Engineer: An arginine stands among leucines and valines on a helix at this site. The target is a PAS domain-containing protein from Streptomycetaceae, and the binder is an antibody Fv.

Target: MSHSLPGTATAPDPALQGWGAAVEWDLLRDTVQWSPAAYPLLARDPGLGPLTLDQLPAQLVPQDRPVLRRMVTEALVHGRPVEGVVRVDRGPGQSPVHCAGRARRGPDGQVVSLRLVLSPR

Starting design: VH: QVQLVQSGAEVKKPGSSVKVSCKASGGSFNSFVIHWVRQAPGQGLEYLGYIDLAKGTINYNEKFKGRVTITADKSTSTAYMELSSLRSEDTAVYYCARILEFEGLDLHDYWGQGTMVTVSS VL: DVVMTQSPLSLPVTLGQPASISCRSSQSLVDSEGESDLYWFQQRPGQSPRRLIYKASNRFSGVPDRFSGSGSGTDFTLKISRVEAEDVGVYYCMQSLQFPRTFGQGTKLEIK

Modelled complex:
């Protein structure tokens, strides 16, 4: 059993180490992994640990939550690669973040995880 | 894989209470909403309520207000539904379902096997 | 509560023939994004419900393309283009726009 403690990230997946700012949500194990560079991009204190997928919309300006919803739906329900820009709410301002990724499937073909690569815009 | 295992069948007298358990395995318990649904013999599905463990919210179908209590024990990854003041019309199979909901869309769901509760004098 | 009404409640069908199930809601199911918050489920004999369609017309992954959903607002239809033996079971529509979630009465599909 590794994680699910609030405020603590699980051990980074080696594949995430080579991608810069990356996030992954594993839907079967219900676990989350964020590379260290993802935290400043998503305005999240690393000491608090990563956000679950369900918590992520609260980090965005409200107008961009439908953009995130569409990306997640395309990836997780339809298995399509996704790309989009969402604005992270910083309180006094906001910062656009480019997201690109896709869902990963397990050996039985079911969708297992969502992985996004993030970059400042 | 996430699995939901429910407690065994119960036979109860009118006026008593029943508490059905729903144990999750194979993932973190904290990221899903656990829903409770019942199905009387030869009848359709009826929604009882849910517990959202991430947000700490619980909602009950008004039809059952005062008789249904939904709880969870995070340390054992187990949700509970208790129905009090049982009547013969409460005879049904009771299901728990673990759902990943994202921005108003059910992306993934896992159902328990069902628990038959029979209320007879 | 939003009342969901299905018809027919019993649907005997010859193998290989199409089937159509209607679902009507007592209130509009259109959400803030303009989509209808209507799901279809299949319950095979002795099994828990299985999801088929979300937002009125979208198949979940792994659902055969002989299943299709249509409609918006208050009137919805589930169609099976060619019924197969494994399609036997009860089909439910469910709305999730307003709490509590409510189901139609179910349509029992049988092979005659």
């Amino acid at each position: 059993m590794s994680h699910s403690l609030p405020g603590t990230a699980t051990a980074p997946d080696p594949a995430l180490q080579g991608w810069g700012a990356a996030v992954e949500w594993d839907l079967l194990r219900d676990t989350v992994q964020w590379s260290p560079a993802a935290y400043p991009l998503l305005a999240r204190d690393p000491g608090l640990g990563p956000l679950t997928l369900d918590q992520l919309p609260a980090q965005l300006v409200p107008q961009d939550r439908p953009v995130l919803r569409r990306m997640v739906t395309e990836a997780l329900v339809h298995g399509r690669p996704v790309e989009g820009v969402v604005r992270v709410d910083r309180g006094p301002g906001q910062s656009p973040v480019h997201c690109a990724g896709r869902a990963r499937r397990g050996p039985d073909g079911q969708v297992v995880s969502l992985r996004l690569v993030l970059s400042p815009r | 894989q996430v699995q939901l295992v429910q407690s065994g069948a119960e036979v109860k007298k009118p006026g008593s209470s029943v508490k059905v358990s729903c144990k999750a395995s194979g993932g973190s318990f904290n990221s899903f909403v656990i829903h409770w649904v019942r199905q009387a013999p030869g009848q359709g599905l009826e929604y009882l309520g849910y517990i959202d463990l991430a947000k700490g919210t619980i909602n009950y179908n008004e039809k059952f207000k005062g008789r249904v209590t939904i709880t969870a024990d995070k340390s054992t990854s187990t949700a509970y539904m208790e129905l009090s003041s049982l009547r013969s019309e409460d005879t049904a199979v009771y299901y728990c379902a673990r759902i990943l909901e994202f921005e108003g869309l059910d992306l993934h769901d896992y159902w328990g096997q069902g628990t038959m509760v029979t209320v007879s004098s | 509560d939003v009342v969901m009404t299905q018809s027919p409640l019993s649907l005997p069908v010859t193998l290989g023939q199409p089937a159509s199930i209607s679902c009507r809601s007592s209130q509009s199911l259109v959400d803030s994004e303009g989509e209808s918050d209507l799901y279809w489920f299949q319950q095979r004999p002795g099994q828990s419900p299985r999801r088929l369609i979300y937002k009125a017309s979208n198949r979940f992954s792994g659902v055969p393309d002989r299943f299709s959903g249509s409609g918006s607002g208050t009137d919805f239809t589930l169609k099976i283009s060619r019924v197969e033996a494994e399609d036997v079971g009860v089909y439910y529509c469910m709305q999730s726009l307003q709490f509590p979630r409510t189901f139609g009465q179910g349509t029992k599909l049988e092979i005659k």

Analyst: Every structure here is predicted, and every outcome comes from a computed rating of the interface, not a measurement. Numbering is sequential along each chain. HC and LC mark the binder's heavy and light chains; residues without either label are the target's.

Engineer: HC Phe29, in CDR-H1, has no steady target contact. What's the verdict on HC F29L?

Analyst: Favourable: predicted binding improves greatly, and this becomes the parent for subsequent substitutions. HC Leu29 makes no steady contact either, but the pose shifts. HC Ser28 hydrogen-bonds backbone to backbone with Leu28, HC Asn30 meets Asp30 and HC Leu107 meets Thr73, while HC Arg98 loses its salt bridge to Asp30. The smaller side chain may let the loop settle differently.

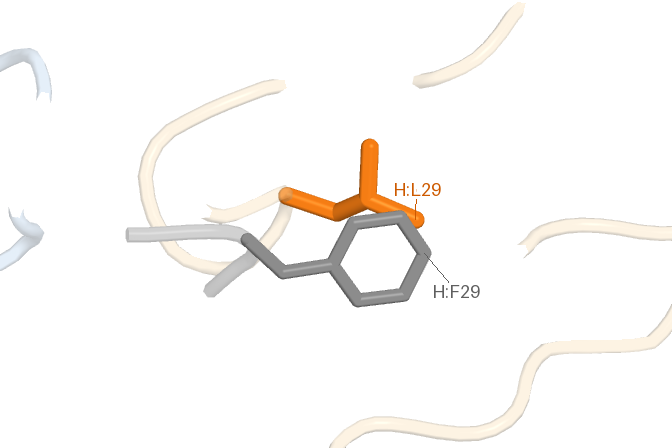
HC F29L, with the old side chain in gray overlaid on the new in orange and no target residue, blue in other close-ups, near enough to draw. These views use one predicted model apiece and draw its polar contacts as dashes; some don't hold up in repeat predictions, and the text doesn't count them.

Engineer: HC Phe102, in CDR-H3, rests against Leu53, Asp54, Pro57, Leu68, Arg69 and Val72. True or false: HC F102E weakens binding.

Analyst: True, predicted binding is far weaker, so the parent stays. The variant can't be placed reliably. A carboxylate is probably costly to bury in this largely hydrophobic pocket, especially beside Asp54.

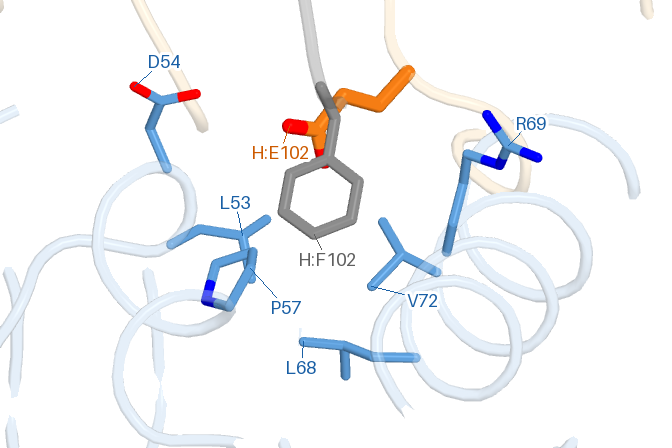
HC F102E laid onto the parent's pose, among target Leu53, Asp54, Pro57, Leu68, Arg69 and Val72.

Engineer: HC F102H puts a different ring at that pocket position. Would I regret ordering it?

Analyst: Probably; predicted binding gets much worse, and it isn't kept. The pose is again uncertain. Histidine is smaller and more polar than phenylalanine, likely a poor match for the leucines.

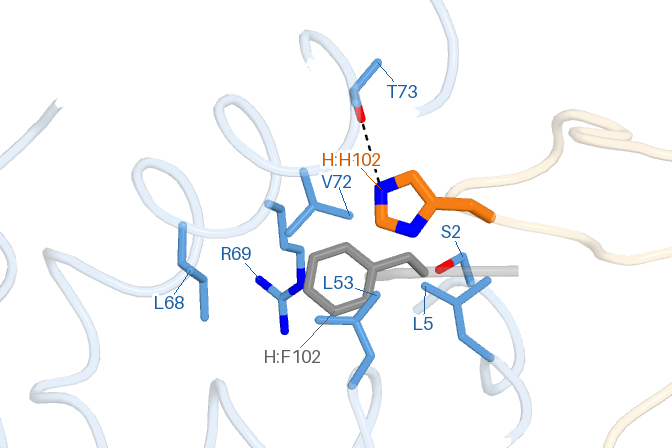
HC F102H with target residues including Leu53, Leu68, Arg69 and Val72.

Engineer: And HC F102W, replacing the same phenylalanine: a stronger binder than the parent, or a weaker one?

Analyst: A far weaker one in the prediction, so it's dropped. Tryptophan reaches most of the pocket but loses Leu68. The pose shifts, CDR-H1 contacts rearrange and HC Glu103 leaves Pro57, suggesting the ring is too bulky to seat properly.

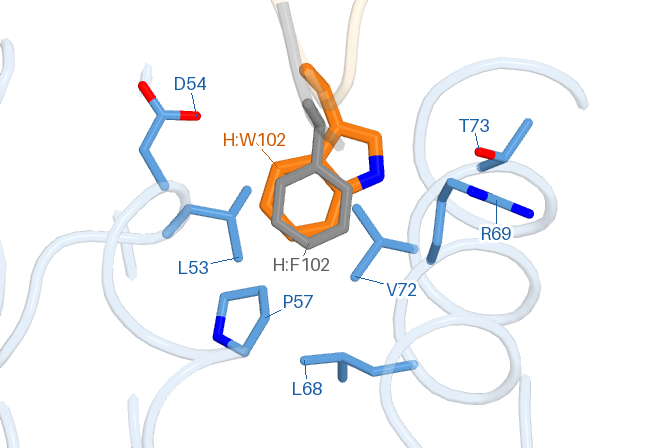
HC F102W with target residues including Leu53, Pro57, Leu68, Arg69 and Val72.

Engineer: HC Ala54, in CDR-H2, only grazes Met1, while HC Phe102 fills its pocket. What's the verdict on HC A54S+F102V?

Analyst: Neutral. Predicted binding is about the same, and the parent stays. In a shifted pose, HC Val102 touches only Arg69, while HC Ser54 hydrogen-bonds to Thr52, Asp54 and Gln55. Those bonds may offset the lost packing, though neither substitution is tested alone.

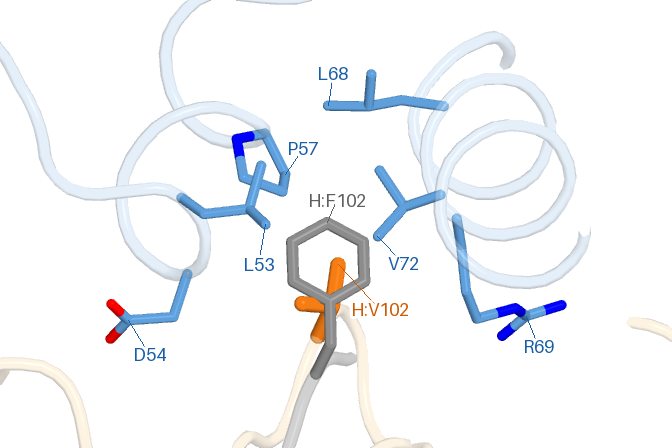
HC F102V with target Leu53, Asp54, Pro57, Leu68, Arg69 and Val72.

Engineer: HC Ser31, in CDR-H1, hydrogen-bonds to Asp30. True or false: HC S31G makes a weaker binder.

Analyst: True, it's predicted to be weaker and is set aside. Glycine bonds to Asp30 only through the backbone, and HC Phe102 loses touch with Asp54. Removing the hydroxyl and loosening the loop could both contribute.

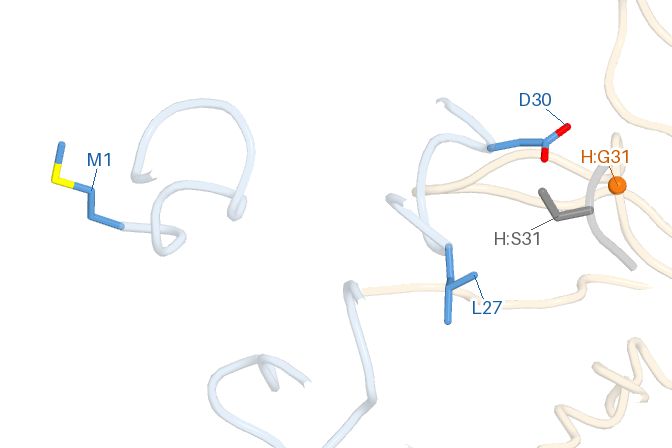
HC S31G with target Met1, Leu27 and Asp30.

Engineer: HC Val33, in the same loop, makes no lasting target contact. Is HC V33P something I'd regret ordering?

Analyst: No, it improves predicted binding and becomes the parent. Proline also stays off the target, but HC Ser28 and HC Ser31 gain hydrogen bonds to Asp30, and HC His108 gains one to the Leu76 backbone. Proline's restricted backbone may steady a useful loop shape.

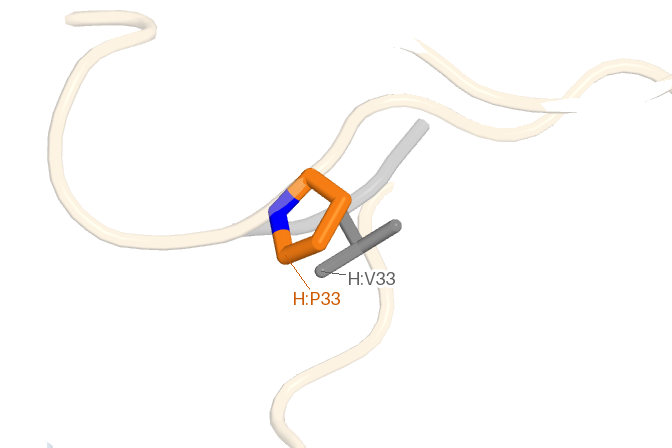
HC V33P, with no target residue close enough to show.

Engineer: In CDR-H3, HC Glu103 lies against Pro57 and Arg69, with a backbone hydrogen bond to the latter. HC His108 touches Leu76 and Val111 and bonds to the Leu76 backbone. Is HC E103L+H108E stronger or weaker than the parent?

Analyst: Much weaker, as modelled, and it's dropped. HC Leu103 keeps the old contacts and adds Arg65; HC Glu108 keeps Val111 and trades Leu76 for a salt bridge with Arg105. The newly gained Asp30 bonds disappear. Removing an acid near arginines may hurt, as may leaving Leu76, but the effects can't be separated.

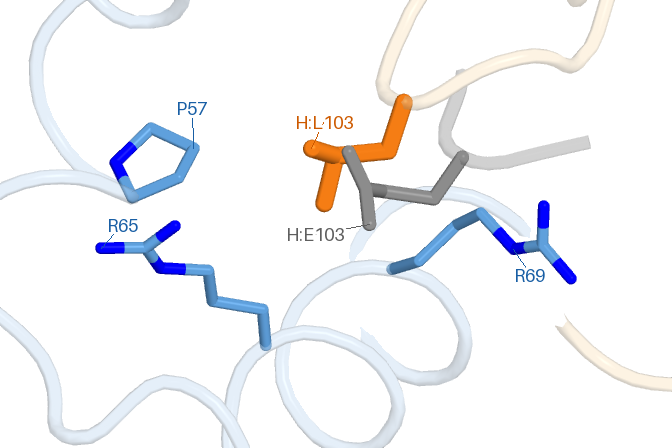
HC E103L with target Pro57, Arg65 and Arg69.

Engineer: In this parent, HC Phe102 contacts Leu53, Pro57, Leu68, Arg69 and Val72. What's the verdict on HC F102W here?

Analyst: Unfavourable, with far weaker predicted binding, so phenylalanine stays. No dependable pose emerges, but excess bulk remains a plausible cause.

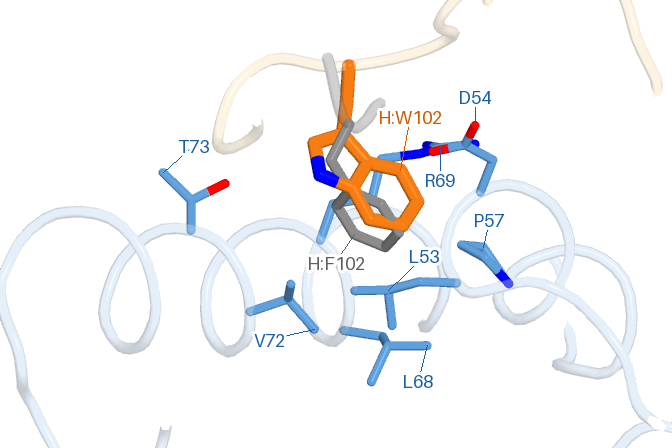
HC F102W with target residues including Leu53, Pro57, Leu68 and Val72.

Engineer: HC Glu103 still sits against Pro57 and Arg69. True or false: HC E103D weakens binding.

Analyst: True, computed binding weakens, and the parent stands. Aspartate forms a salt bridge with Arg69, as does LC Glu33, but the Pro57 contact and the backbone bond to Arg69 go. Glutamate's reach seems to supply something that charge alone doesn't.

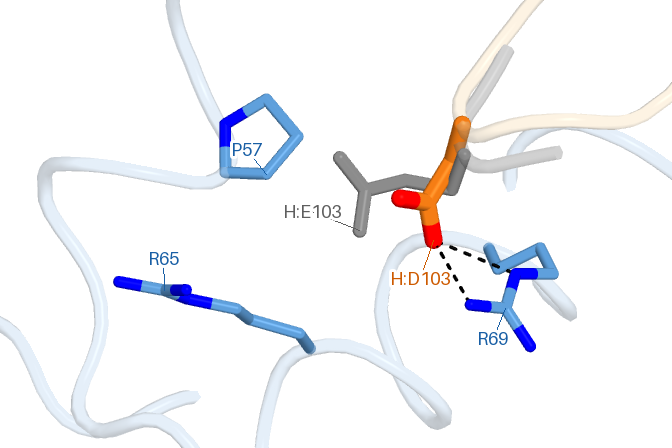
HC E103D with target Pro57, Arg65 and Arg69.

Engineer: HC Ile34, in CDR-H1, has no stable target contact, and HC Glu101, in CDR-H3, just brushes Asp54. Would I regret HC I34V+E101N?

Analyst: No, binding is predicted to improve, and both carry forward. Their own contacts hardly change. Elsewhere HC Leu100 gains Asp54, HC Glu103 gains Arg65 and HC Leu107 gains Val72, while HC His108 leaves Leu76 and HC Tyr110 leaves Gln110. Less repulsion near Asp54 could explain it, but so could repacking around the valine.

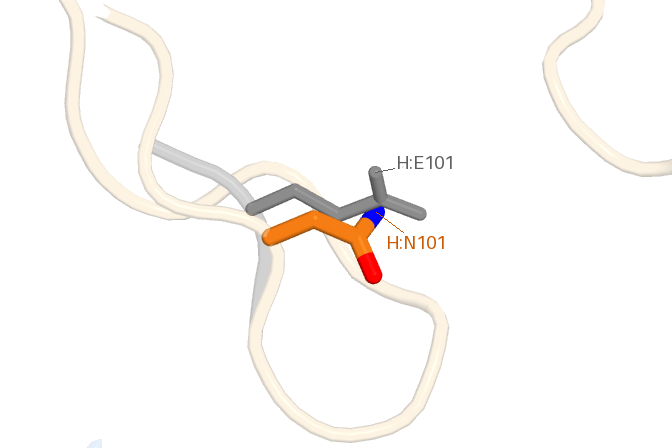
HC E101N, with no target residue near enough to draw.

Engineer: HC Tyr110, in CDR-H3, skims Leu27 and Leu28, and LC Glu33, in CDR-L1, skims Pro66 and Arg69. Which describes HC Y110S + LC E33L, stronger or weaker?

Analyst: Neither; it's expected to bind about equally, and the parent stays. HC Ser110 has no steady contact, and LC Leu33 only grazes Arg69. Both positions look peripheral.

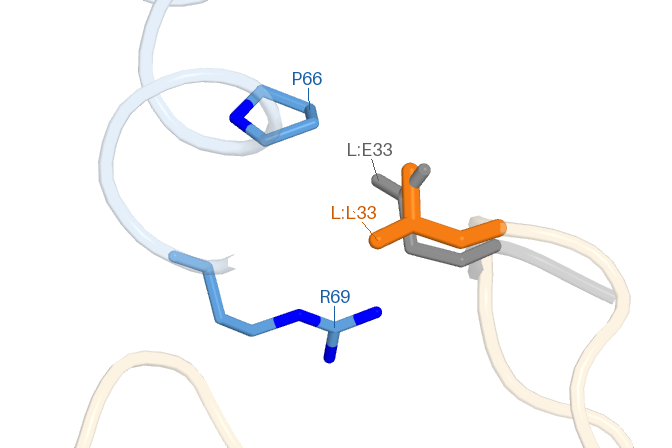
LC E33L with target Pro66 and Arg69.

Engineer: In CDR-H1, HC Gly27 lightly touches Leu28 and Arg29. HC Ser31 meets Thr52 and has side-chain and backbone bonds to Asp30. What's the verdict on HC G27I+S31K?

Analyst: Unfavourable: modelled binding weakens, so neither is kept. HC Ile27 settles against Leu28. HC Lys31 keeps the backbone bond but loses the side-chain bond and Thr52, and HC Leu29 loses its backbone bond to Asp30. As in the glycine round, the missing hydroxyl may matter, though isoleucine could share the blame.

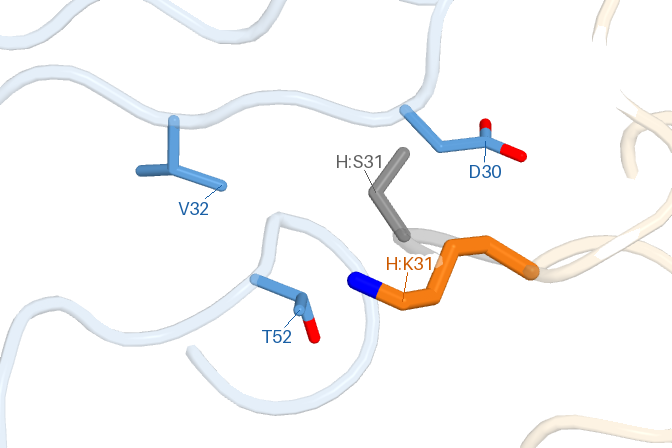
HC S31K with target Asp30, Val32 and Thr52.

Engineer: HC Phe32, in CDR-H1, leans on Leu27, and HC Asn101 scarcely reaches Asp54. True or false: HC F32N+N101H makes a weaker binder.

Analyst: False; predicted binding barely shifts, and the parent remains. HC Asn32 swaps the Leu27 contact for hydrogen bonds to Asp30, while HC His101 stays marginal. HC Ser28 gains bonds to Arg29 and loses contacts with Asp30, so gains and losses may cancel.

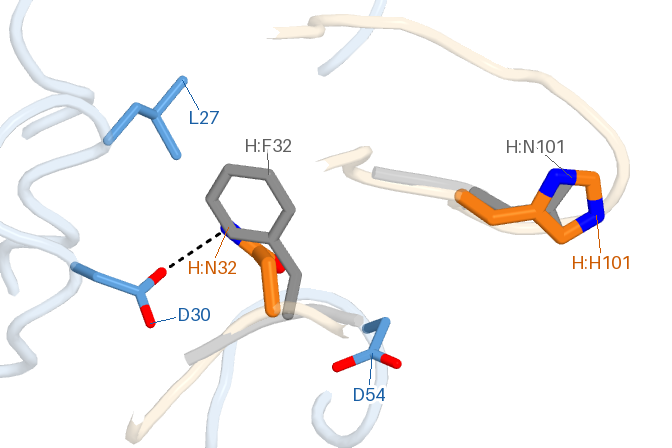
HC F32N+N101H with target Leu27, Asp30 and Asp54.

Engineer: HC Ser28, in CDR-H1, sits against Asp30, bonding to its backbone and side chain. Would I regret ordering HC S28T?

Analyst: Not really; predicted binding is essentially unchanged, and serine stays. Threonine makes the same contacts, presumably because it keeps the hydroxyl.

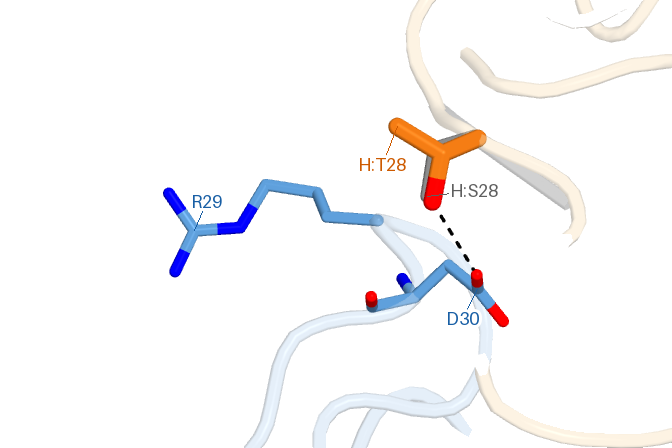
HC S28T with target Arg29 and Asp30.

Engineer: Which variant ranks highest overall?

Analyst: HC F29L+V33P+I34V+E101N, with a confidently modelled interface and far better predicted binding than the start.

Its sequence: VH: QVQLVQSGAEVKKPGSSVKVSCKASGGSLNSFPVHWVRQAPGQGLEYLGYIDLAKGTINYNEKFKGRVTITADKSTSTAYMELSSLRSEDTAVYYCARILNFEGLDLHDYWGQGTMVTVSS VL: DVVMTQSPLSLPVTLGQPASISCRSSQSLVDSEGESDLYWFQQRPGQSPRRLIYKASNRFSGVPDRFSGSGSGTDFTLKISRVEAEDVGVYYCMQSLQFPRTFGQGTKLEIK

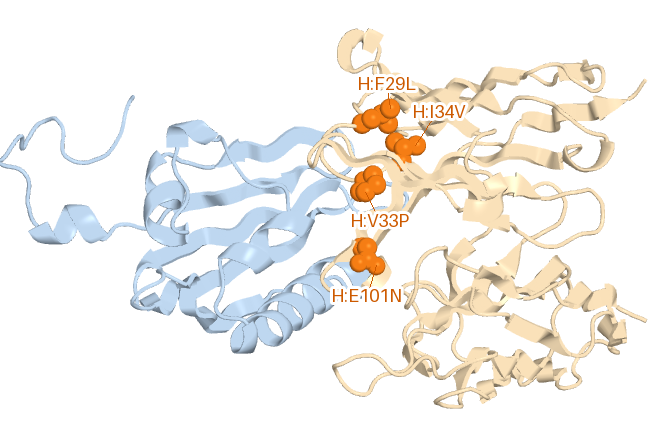
The final complex, with the target pale blue, the binder pale orange and side chains that differ from the start as orange spheres.

Engineer: So what does this target want from a binder?

Analyst: The predictions favour HC Phe102 in the pocket around Leu53, Pro57, Leu68 and Val72, with the long acidic HC Glu103 beside Arg69. They favour small hydroxyl side chains facing Asp30: serine at HC 31, and serine or threonine at HC 28. HC Leu107 against Val72 and Leu76, and LC Glu35 paired with Arg69, also contribute contacts, though neither is varied.

Positions with little direct contact matter too, probably through loop shape. The predictions prefer HC Leu29, HC Pro33, and HC Val34 together with HC Asn101. They argue against an acid, a polar ring or a larger ring at HC 102, a shorter acid at HC 103, and losing the hydroxyl at HC 31.